Editing an antibody Fv against UPF0147 protein J07AB56_04310

The target is UPF0147 protein J07AB56_04310 from Candidatus Nanohaloarchaea.

Target sequence, whose residues are written without a prefix: MASAQSVKTRIERLTDDPEIPDDVSHKMREAVDELGGEGELSVRANSAASILQEIGNDPNISQHMRTEVWNLASKVENLEG

Starting Fv, with its heavy (H:) and light (L:) chains each numbered sequentially: VH: EVQLQQSGPELVQPGASVKISCKTSGYKSTVYIMHWVKQSHGKSLEWIGGIVNFNGITSYKQSFKDKATLTVDKSSSTAYMELNSLTSEDSAVYYCATGTMDYWGQGTLVTVSA VL: DILLTQSPAILSVSPGERVSFSCRASQSVSIYLHWFQQRINGSPRLLIEYADFLESGIPSRFSGSGSGTDFTLTINSVESEDIADYYCQQNKQTPYTFGSGTKLEIK

The predicted pose of the binder on its target:
Amino acid sequence: MASAQSVKTRIERLTDDPEIPDDVSHKMREAVDELGGEGELSVRANSAASILQEIGNDPNISQHMRTEVWNLASKVENLEG
Amino acid sequence: EVQLQQSGPELVQPGASVKISCKTSGYKSTVYIMHWVKQSHGKSLEWIGGIVNFNGITSYKQSFKDKATLTVDKSSSTAYMELNSLTSEDSAVYYCATGTMDYWGQGTLVTVSA
Amino acid sequence: DILLTQSPAILSVSPGERVSFSCRASQSVSIYLHWFQQRINGSPRLLIEYADFLESGIPSRFSGSGSGTDFTLTINSVESEDIADYYCQQNKQTPYTFGSGTKLEIK
């Protein structure tokens, strides 16, 4: 089972990909900030997953990026206790 | 935790169809892709296609577009792959795997005999 | 389709040796290259994702490196439980593809 820190690191790695549009990278950073904030893990994970799902529903991102964002949202959701 | 349980082995005649199930537990059904992978005896892994759970959108490797049909039943958390018009070349172990392929089913052996 | 070429086809080593597995992509897959282990009669098991992220529960003797077209999986000190086939896989674009595999044998 992946840890919250491990998932944060994966998201951060993807934001370093130069093929990612800046607006997507910014929202992914917001998800990292939510996941790393204060409070209960379940609340932080739900907030981060919401941000990632919103990116994945954006009709203007590439199919590859949509797939990766959905995979990350799934990893974040599986962190809930 | 996430677990994928596939239906049991199939022994079928040429020309028949088979439908393999893959039931997930511990997985949220709204945010994942299920992949299907073929492995013939002693050979490498071959991606068949994938399906988005929440809306049923599929993607197939071209060689499988007329062979395989992927579906999901959201109410039972079960994904399905139907293989049609079976020949001996379809004899293989078939796996389901989650969208990052971090979890795999145990495999379903399909044997097509004369 | 993106072809993944794995070499060598067979590695035969003694316990404790360091081994490296090569995977070359026919075009850049950036960091979207993953490594799997498959023991006899087992399902594939994810070892490394995104070239170098060690999956939870995988021993630290496994590591990955590379980006673009050239990727390496390394086992620093081979153990008998590492006898398996090893595959690389790309998910940069559909159809997703696997390499032909490298079989690890113990002498």
């Amino acid at each position: 089972m992946a840890s919250a820190q491990s998932v944060k690191t994966r998201i951060e790695r993807l934001t370093d990909d130069p093929e990612i549009p800046d607006d997507v990278s910014h929202k992914m950073r917001e998800a990292v900030d939510e996941l790393g904030g204060e409070g209960e893990l379940s609340v932080r994970a739900n907030s981060a997953a919401s941000i990632l799902q919103e990116i994945g529903n954006d009709p203007n991102i590439s199919q590859h990026m949509r797939t990766e964002v959905w995979n990350l949202a799934s990893k974040v959701e599986n962190l809930e206790g | 935790e996430v677990q994928l349980q596939q239906s049991g082995p199939e022994l079928v005649q040429p020309g028949a169809s088979v439908k393999i199930s893959c039931k997930t537990s511990g997985y949220k059904s709204t945010v994942y892709i299920m992949h299907w992978v073929k492995q013939s005896h002693g050979k490498s892994l071959e991606w068949i296609g994938g399906i988005v759970n929440f809306n049923g959108i599929t993607s197939y490797k071209q060689s499988f577009k007329d062979k395989a049909t992927l579906t999901v039943d959201k109410s039972s958390s079960t994904a399905y792959m139907e293989l049609n018009s079976l020949t001996s070349e379809d004899s293989a172990v078939y796996y389901c795997a989650t969208g990052t392929m971090d979890y795999w089913g145990q495999g379903t052996l399909v044997t097509v005999s004369a | 389709d993106i072809l993944l070429t794995q070499s060598p086809a067979i590695l035969s080593v003694s316990p404790g040796e360091r081994v490296s597995f090569s995977c070359r992509a026919s075009q850049s897959v950036s960091i979207y290259l993953h490594w799997f282990q498959q023991r006899i009669n087992g399902s594939p098991r994810l070892l490394i994702e995104y070239a170098d992220f060690l999956e939870s529960g995988i021993p630290s003797r496994f590591s990955g490196s590379g980006s673009g077209t050239d990727f390496t999986l390394t086992i620093n000190s081979v153990e008998s439980e590492d006898i398996a086939d090893y595959y690389c896989q790309q998910n940069k674009q559909t159809p997703y593809t696997f390499g032909s595999g490298t079989k690890l044998e113990i002498k």

Every structure and every verdict on binding here comes from computation, and none from experiment.

Trial 1. L:Y32L comes out behind the starting design in the prediction. The CDR-L1 tyrosine lies against L14, H64 and E68 and hydrogen bonds to D17. Leucine keeps only L14, and new contacts elsewhere, H:S29 with S74 and L:Y50 with R10, do not make up the difference. A short, nonpolar side chain probably cannot span this partly polar site.

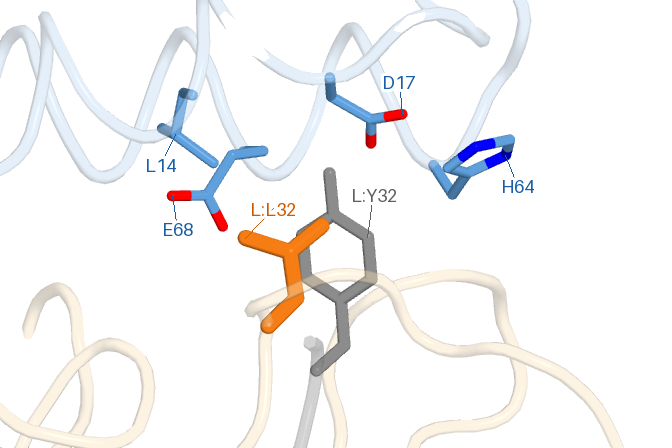
L:Y32L beside L14, D17, H64 and E68, with the old side chain gray, the new one orange and target residues blue. In every panel, a dashed line is a polar contact in that particular model; a bond that most other predictions lack is treated as absent in the text.

Trial 2. L:I31T ranks better and becomes the current lead. Isoleucine in CDR-L1 rests against R13, whereas threonine only grazes it, and L:Y50 loses its contact with L14. A small polar residue may be comfortable beside a charged arginine, but the contacts do not explain the gain.

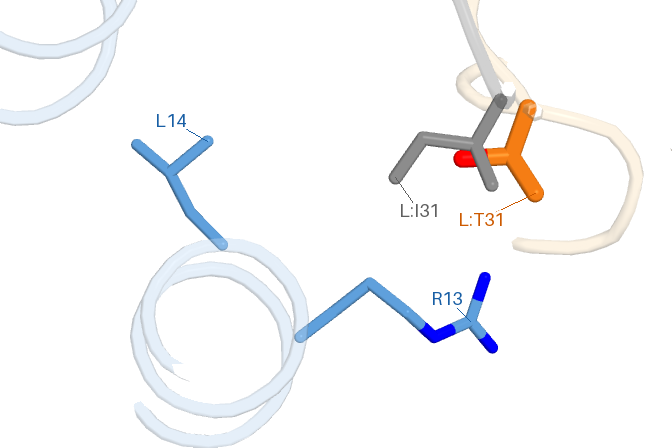
L:I31T with target residues R13 and L14.

Trial 3. L:Y50F is predicted to bind much more weakly than the current lead. The CDR-L2 tyrosine both packs against E68 and hydrogen bonds to it. Phenylalanine, lacking the hydroxyl, instead meets R10 and makes a backbone hydrogen bond to R13. Contacts also shift farther away, where H:Y32 lets go of Q53, W70 and A73. The bond to E68 likely helps hold the whole Fv in position.

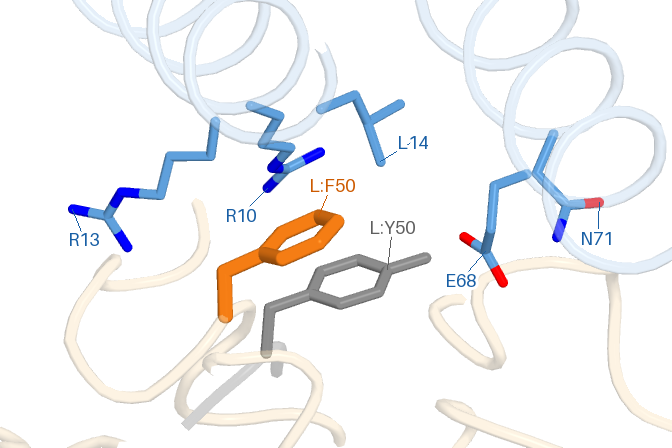
L:Y50F among R10, R13, L14, E68 and N71.

Trial 4. L:Y32K ranks far worse. The tyrosine's contacts with D17, H64 and E68 give way to a complex that cannot be placed with confidence. Lysine might seem a natural partner for two acidic residues, but a flexible charged chain apparently cannot stand in for the ring.

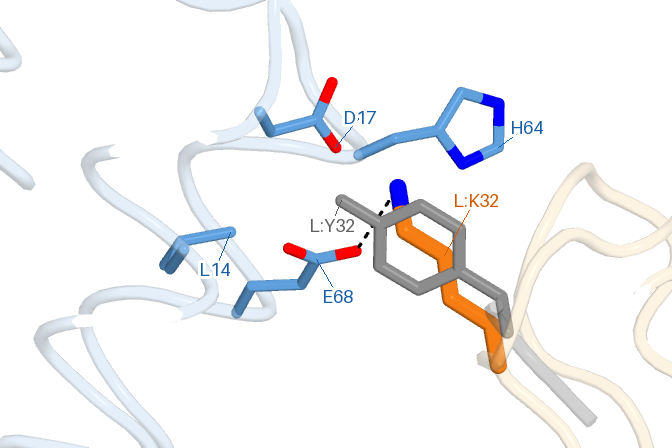
L:Y32K with L14, D17, H64 and E68.

Trial 5. L:Y32R is much less likely to bind, by the model. Again no reliable arrangement emerges, so there are no new contacts to read. Arginine offers a flat end and hydrogen bond donors, yet it fares like lysine, suggesting that the site values tyrosine's shape over a complementary charge.

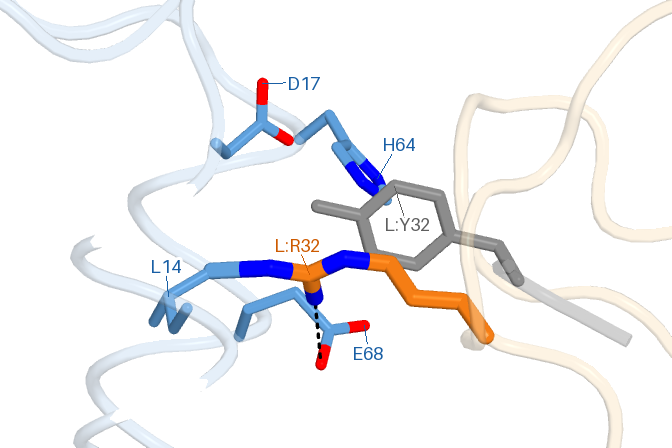
L:Y32R with L14, D17, H64 and E68.

Trial 6. H:Y32F + L:Y32W comes out behind in the prediction. Tryptophan preserves the light chain's contacts with D17, H64 and E68 and adds L14. In CDR-H1, tyrosine hydrogen bonds to Q53 and E77 and lies against W70, A73 and S74, while phenylalanine merely brushes S74. Its neighbors pick up contacts with N78 and W70. Either the bulkier tryptophan or the altered heavy loop could be responsible, and the pair cannot tell us which.

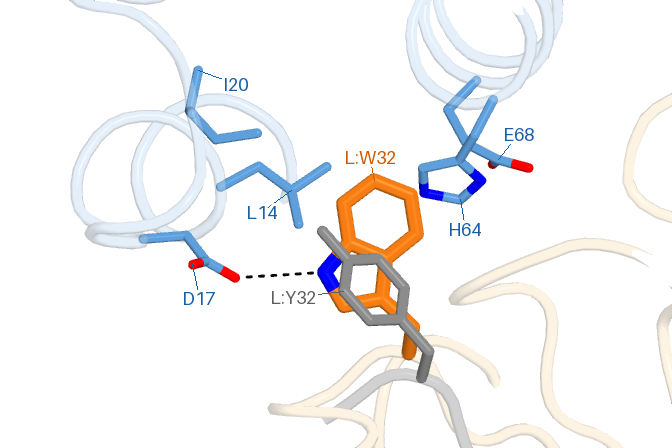
L:Y32W surrounded by L14, D17, I20, H64 and E68.

Trial 7. H:M34F + H:I57E is predicted to bind more tightly, and both edits enter the current lead. Neither position, in CDR-H1 and CDR-H2 respectively, has a lasting target contact before or after. Elsewhere, H:T100 stops packing against K75 and L:S56 loses its bond to the M1 backbone. An indirect effect on loop shape or surface charge is possible, but the contacts give no explanation and neither edit can be credited alone.

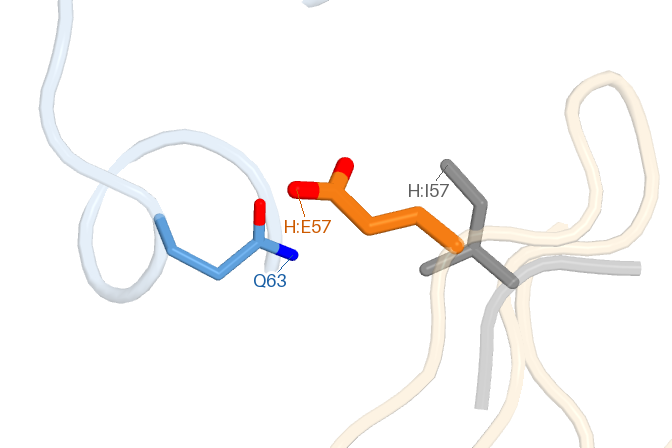
H:I57E with target residue Q63.

Trial 8. With H:G99S + L:E49R, the design ranks far worse, and the model finds no dependable way to dock it. The framework glutamate L:E49 forms salt bridges with both R10 and K75, so arginine would put a positive charge between two others. That is a plausible cause, although adding a side chain at H:G99, a CDR-H3 residue just touching N71, could also contribute.

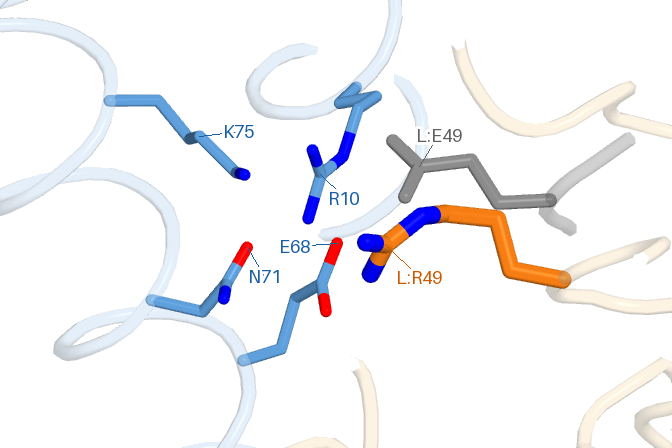
L:E49R with R10, E68, N71 and K75.

Trial 9. H:F54Y + L:N91S ranks about level with the current lead, which stays. In CDR-L3, serine retains asparagine's hydrogen bond to E68 and adds a backbone bond to H64. In CDR-H2, tyrosine gives up phenylalanine's packing against W70, while H:T100 gains a bond to N71. Gains and losses may cancel, or both edits may simply be tolerated.

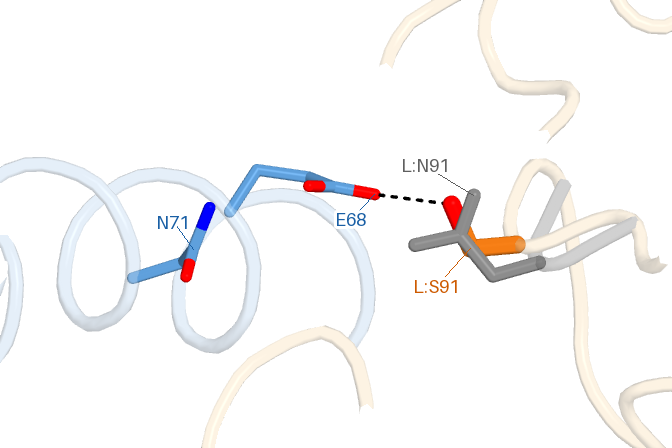
L:N91S near E68 and N71.

Trial 10. L:S30R leaves predicted binding essentially unchanged and is not kept. The CDR-L1 serine has no regular partner, whereas arginine reaches D17 and P18 and forms a salt bridge with D17. L:S56 also regains M1. A salt bridge to a target loop may earn little because water competes for both charges.

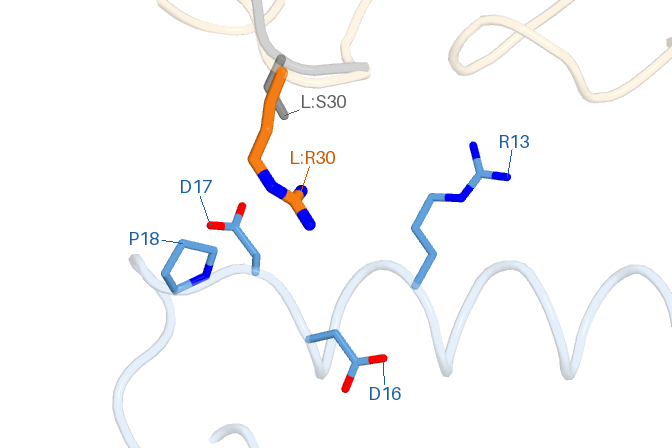
L:S30R with R13, D16, D17 and P18.

Trial 11. H:Y32L comes out ahead in the prediction and joins the current lead. Leucine surrenders the tyrosine's hydrogen bonds to Q53 and E77 and nearly all its packing, keeping a faint touch on S74. However, H:K28 now lies against E77 and makes a backbone bond to N78, and H:V31 meets Q53. The contact of H:S29 with E77 fades, and the L:E55 salt bridge to K75 is lost. A smaller side chain may let CDR-H1 settle differently along the target's helix. Phenylalanine brought a partly similar shift in trial 6, but the accompanying edit obscures its effect.

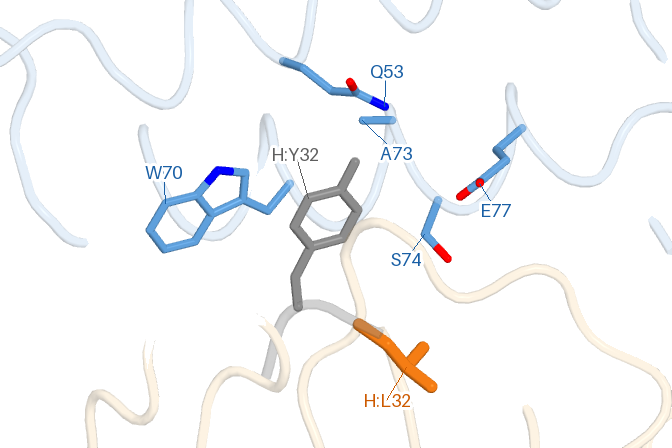
H:Y32L with Q53, W70, A73, S74 and E77.

Trial 12. L:S56Y ranks much the same as the current lead and is set aside. The CDR-L2 serine hydrogen bonds to the backbone of M1, and tyrosine trades that bond for packing against M1 and A2. Chain ends are often mobile, which may limit the value of either interaction.

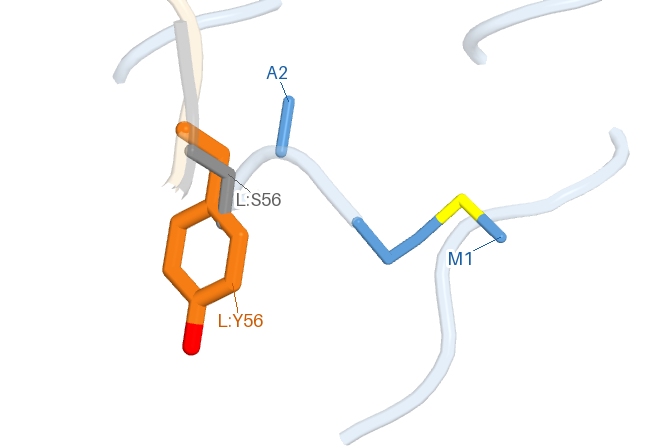
L:S56Y beside M1 and A2.

Trial 13. L:S56I is about as likely to bind, by the model, so serine remains. Isoleucine loses the bond to M1 and only skims S3. With polar, aromatic and aliphatic residues performing alike, this position seems to contribute little.

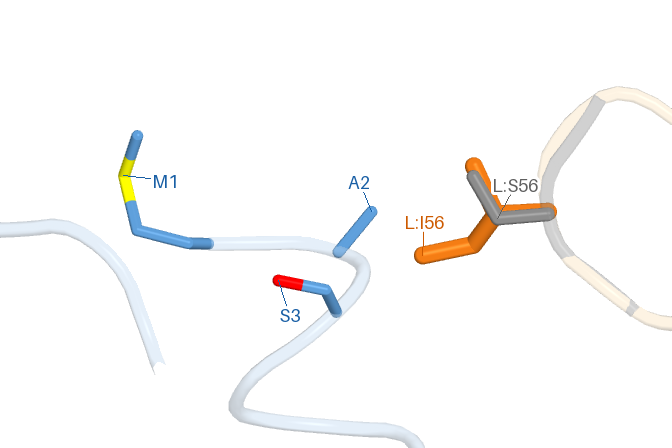
L:S56I beside M1, A2 and S3.

Trial 14. H:I33T is predicted to bind more weakly. The CDR-H1 isoleucine packs against T67 on a target helix, while threonine loses that contact and scarcely reaches N71. The same substitution helped beside R13 in trial 2, but here the longer nonpolar side chain probably fills space that threonine leaves empty.

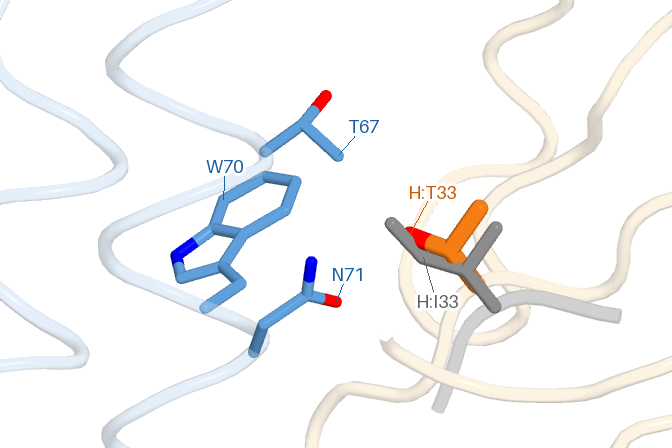
H:I33T with T67, W70 and N71.

Trial 15. L:T31W makes no clear difference to the ranking, and threonine stays. Tryptophan restores packing against R13, which threonine hardly touches. Since isoleucine also packs there and ranked below threonine, contact with R13 from this position does not appear to decide the outcome.

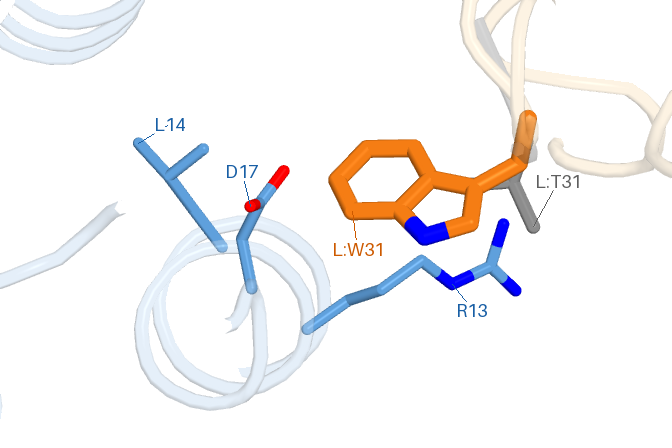
L:T31W with R13, L14 and D17.

Trial 16. H:S29P comes out even in the prediction and is not adopted. Serine in CDR-H1 grazes E77, and proline grazes both S74 and E77. H:K28 loses its contacts with E77 and N78, while H:Y103 gains a hydrogen bond to N78. Proline restricts the backbone and may just exchange one workable loop arrangement for another.

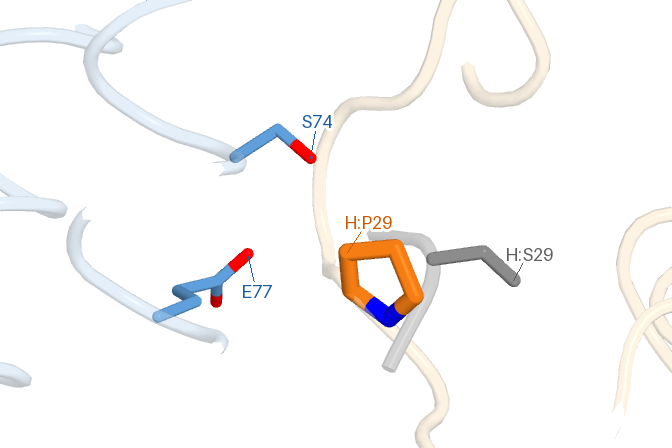
H:S29P near S74 and E77.

Trial 17. For H:S29Y + H:F54L, predicted binding holds steady, and the current lead is retained. Tyrosine touches E77 as lightly as serine does, and leucine leaves W70 for a marginal contact with N57. H:T30 gains Q53 as H:V31 loses it, and H:K28 slips off E77. As in trial 9, the contact between H:F54 and W70 looks dispensable, though a second edit could mask a cost in both cases.

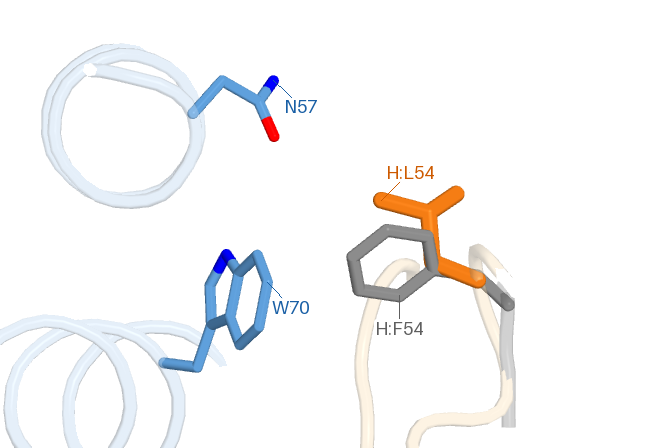
H:F54L with N57 and W70.

The best design carries L:I31T, H:M34F + H:I57E and H:Y32L. It ranks far better than the start, and its interface is predicted with confidence.

Final sequence: VH: EVQLQQSGPELVQPGASVKISCKTSGYKSTVLIFHWVKQSHGKSLEWIGGIVNFNGETSYKQSFKDKATLTVDKSSSTAYMELNSLTSEDSAVYYCATGTMDYWGQGTLVTVSA VL: DILLTQSPAILSVSPGERVSFSCRASQSVSTYLHWFQQRINGSPRLLIEYADFLESGIPSRFSGSGSGTDFTLTINSVESEDIADYYCQQNKQTPYTFGSGTKLEIK

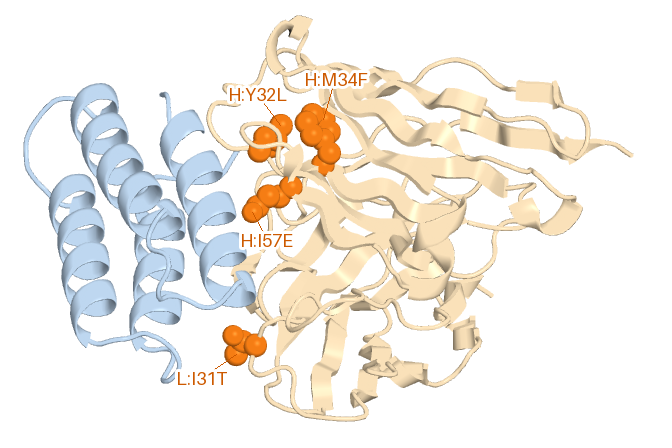
The whole final complex, with the target pale blue, the binder pale orange and side chains that differ from the start as orange spheres.

The predictions favor keeping two light-chain tyrosines: L:Y32, spanning D17, H64 and E68, and L:Y50, whose hydroxyl bonds to E68. L:N91 also bonds to E68, a role serine can fill. Acidic side chains meet the target's basic ones, with L:E49 at R10 and K75, L:D52 at R13 and H:D102 at K75. L:F53 covers T9, R10 and R13, and L:K92 pairs with E19. Of these charge and packing partners, only L:E49 is edited, and only in a pair, so their importance is largely inferred.

On the heavy chain, the predictions favor nonpolar bulk at H:I33 against T67, and leucine over tyrosine at H:32, with neighboring CDR-H1 residues engaging Q53, W70, S74, E77 and N78. They also prefer H:F34 and H:E57 together, and threonine over isoleucine at L:31, for reasons the contacts do not reveal.

The changes to avoid are leucine or a positive charge at L:32, loss of the hydroxyl at L:50, threonine at H:33, and probably a charge reversal at L:49. Extra contacts from L:30 or L:56 bring no predicted benefit, while the favored edits add no direct contact of their own, so a substitution is best judged by its effect on the whole interface.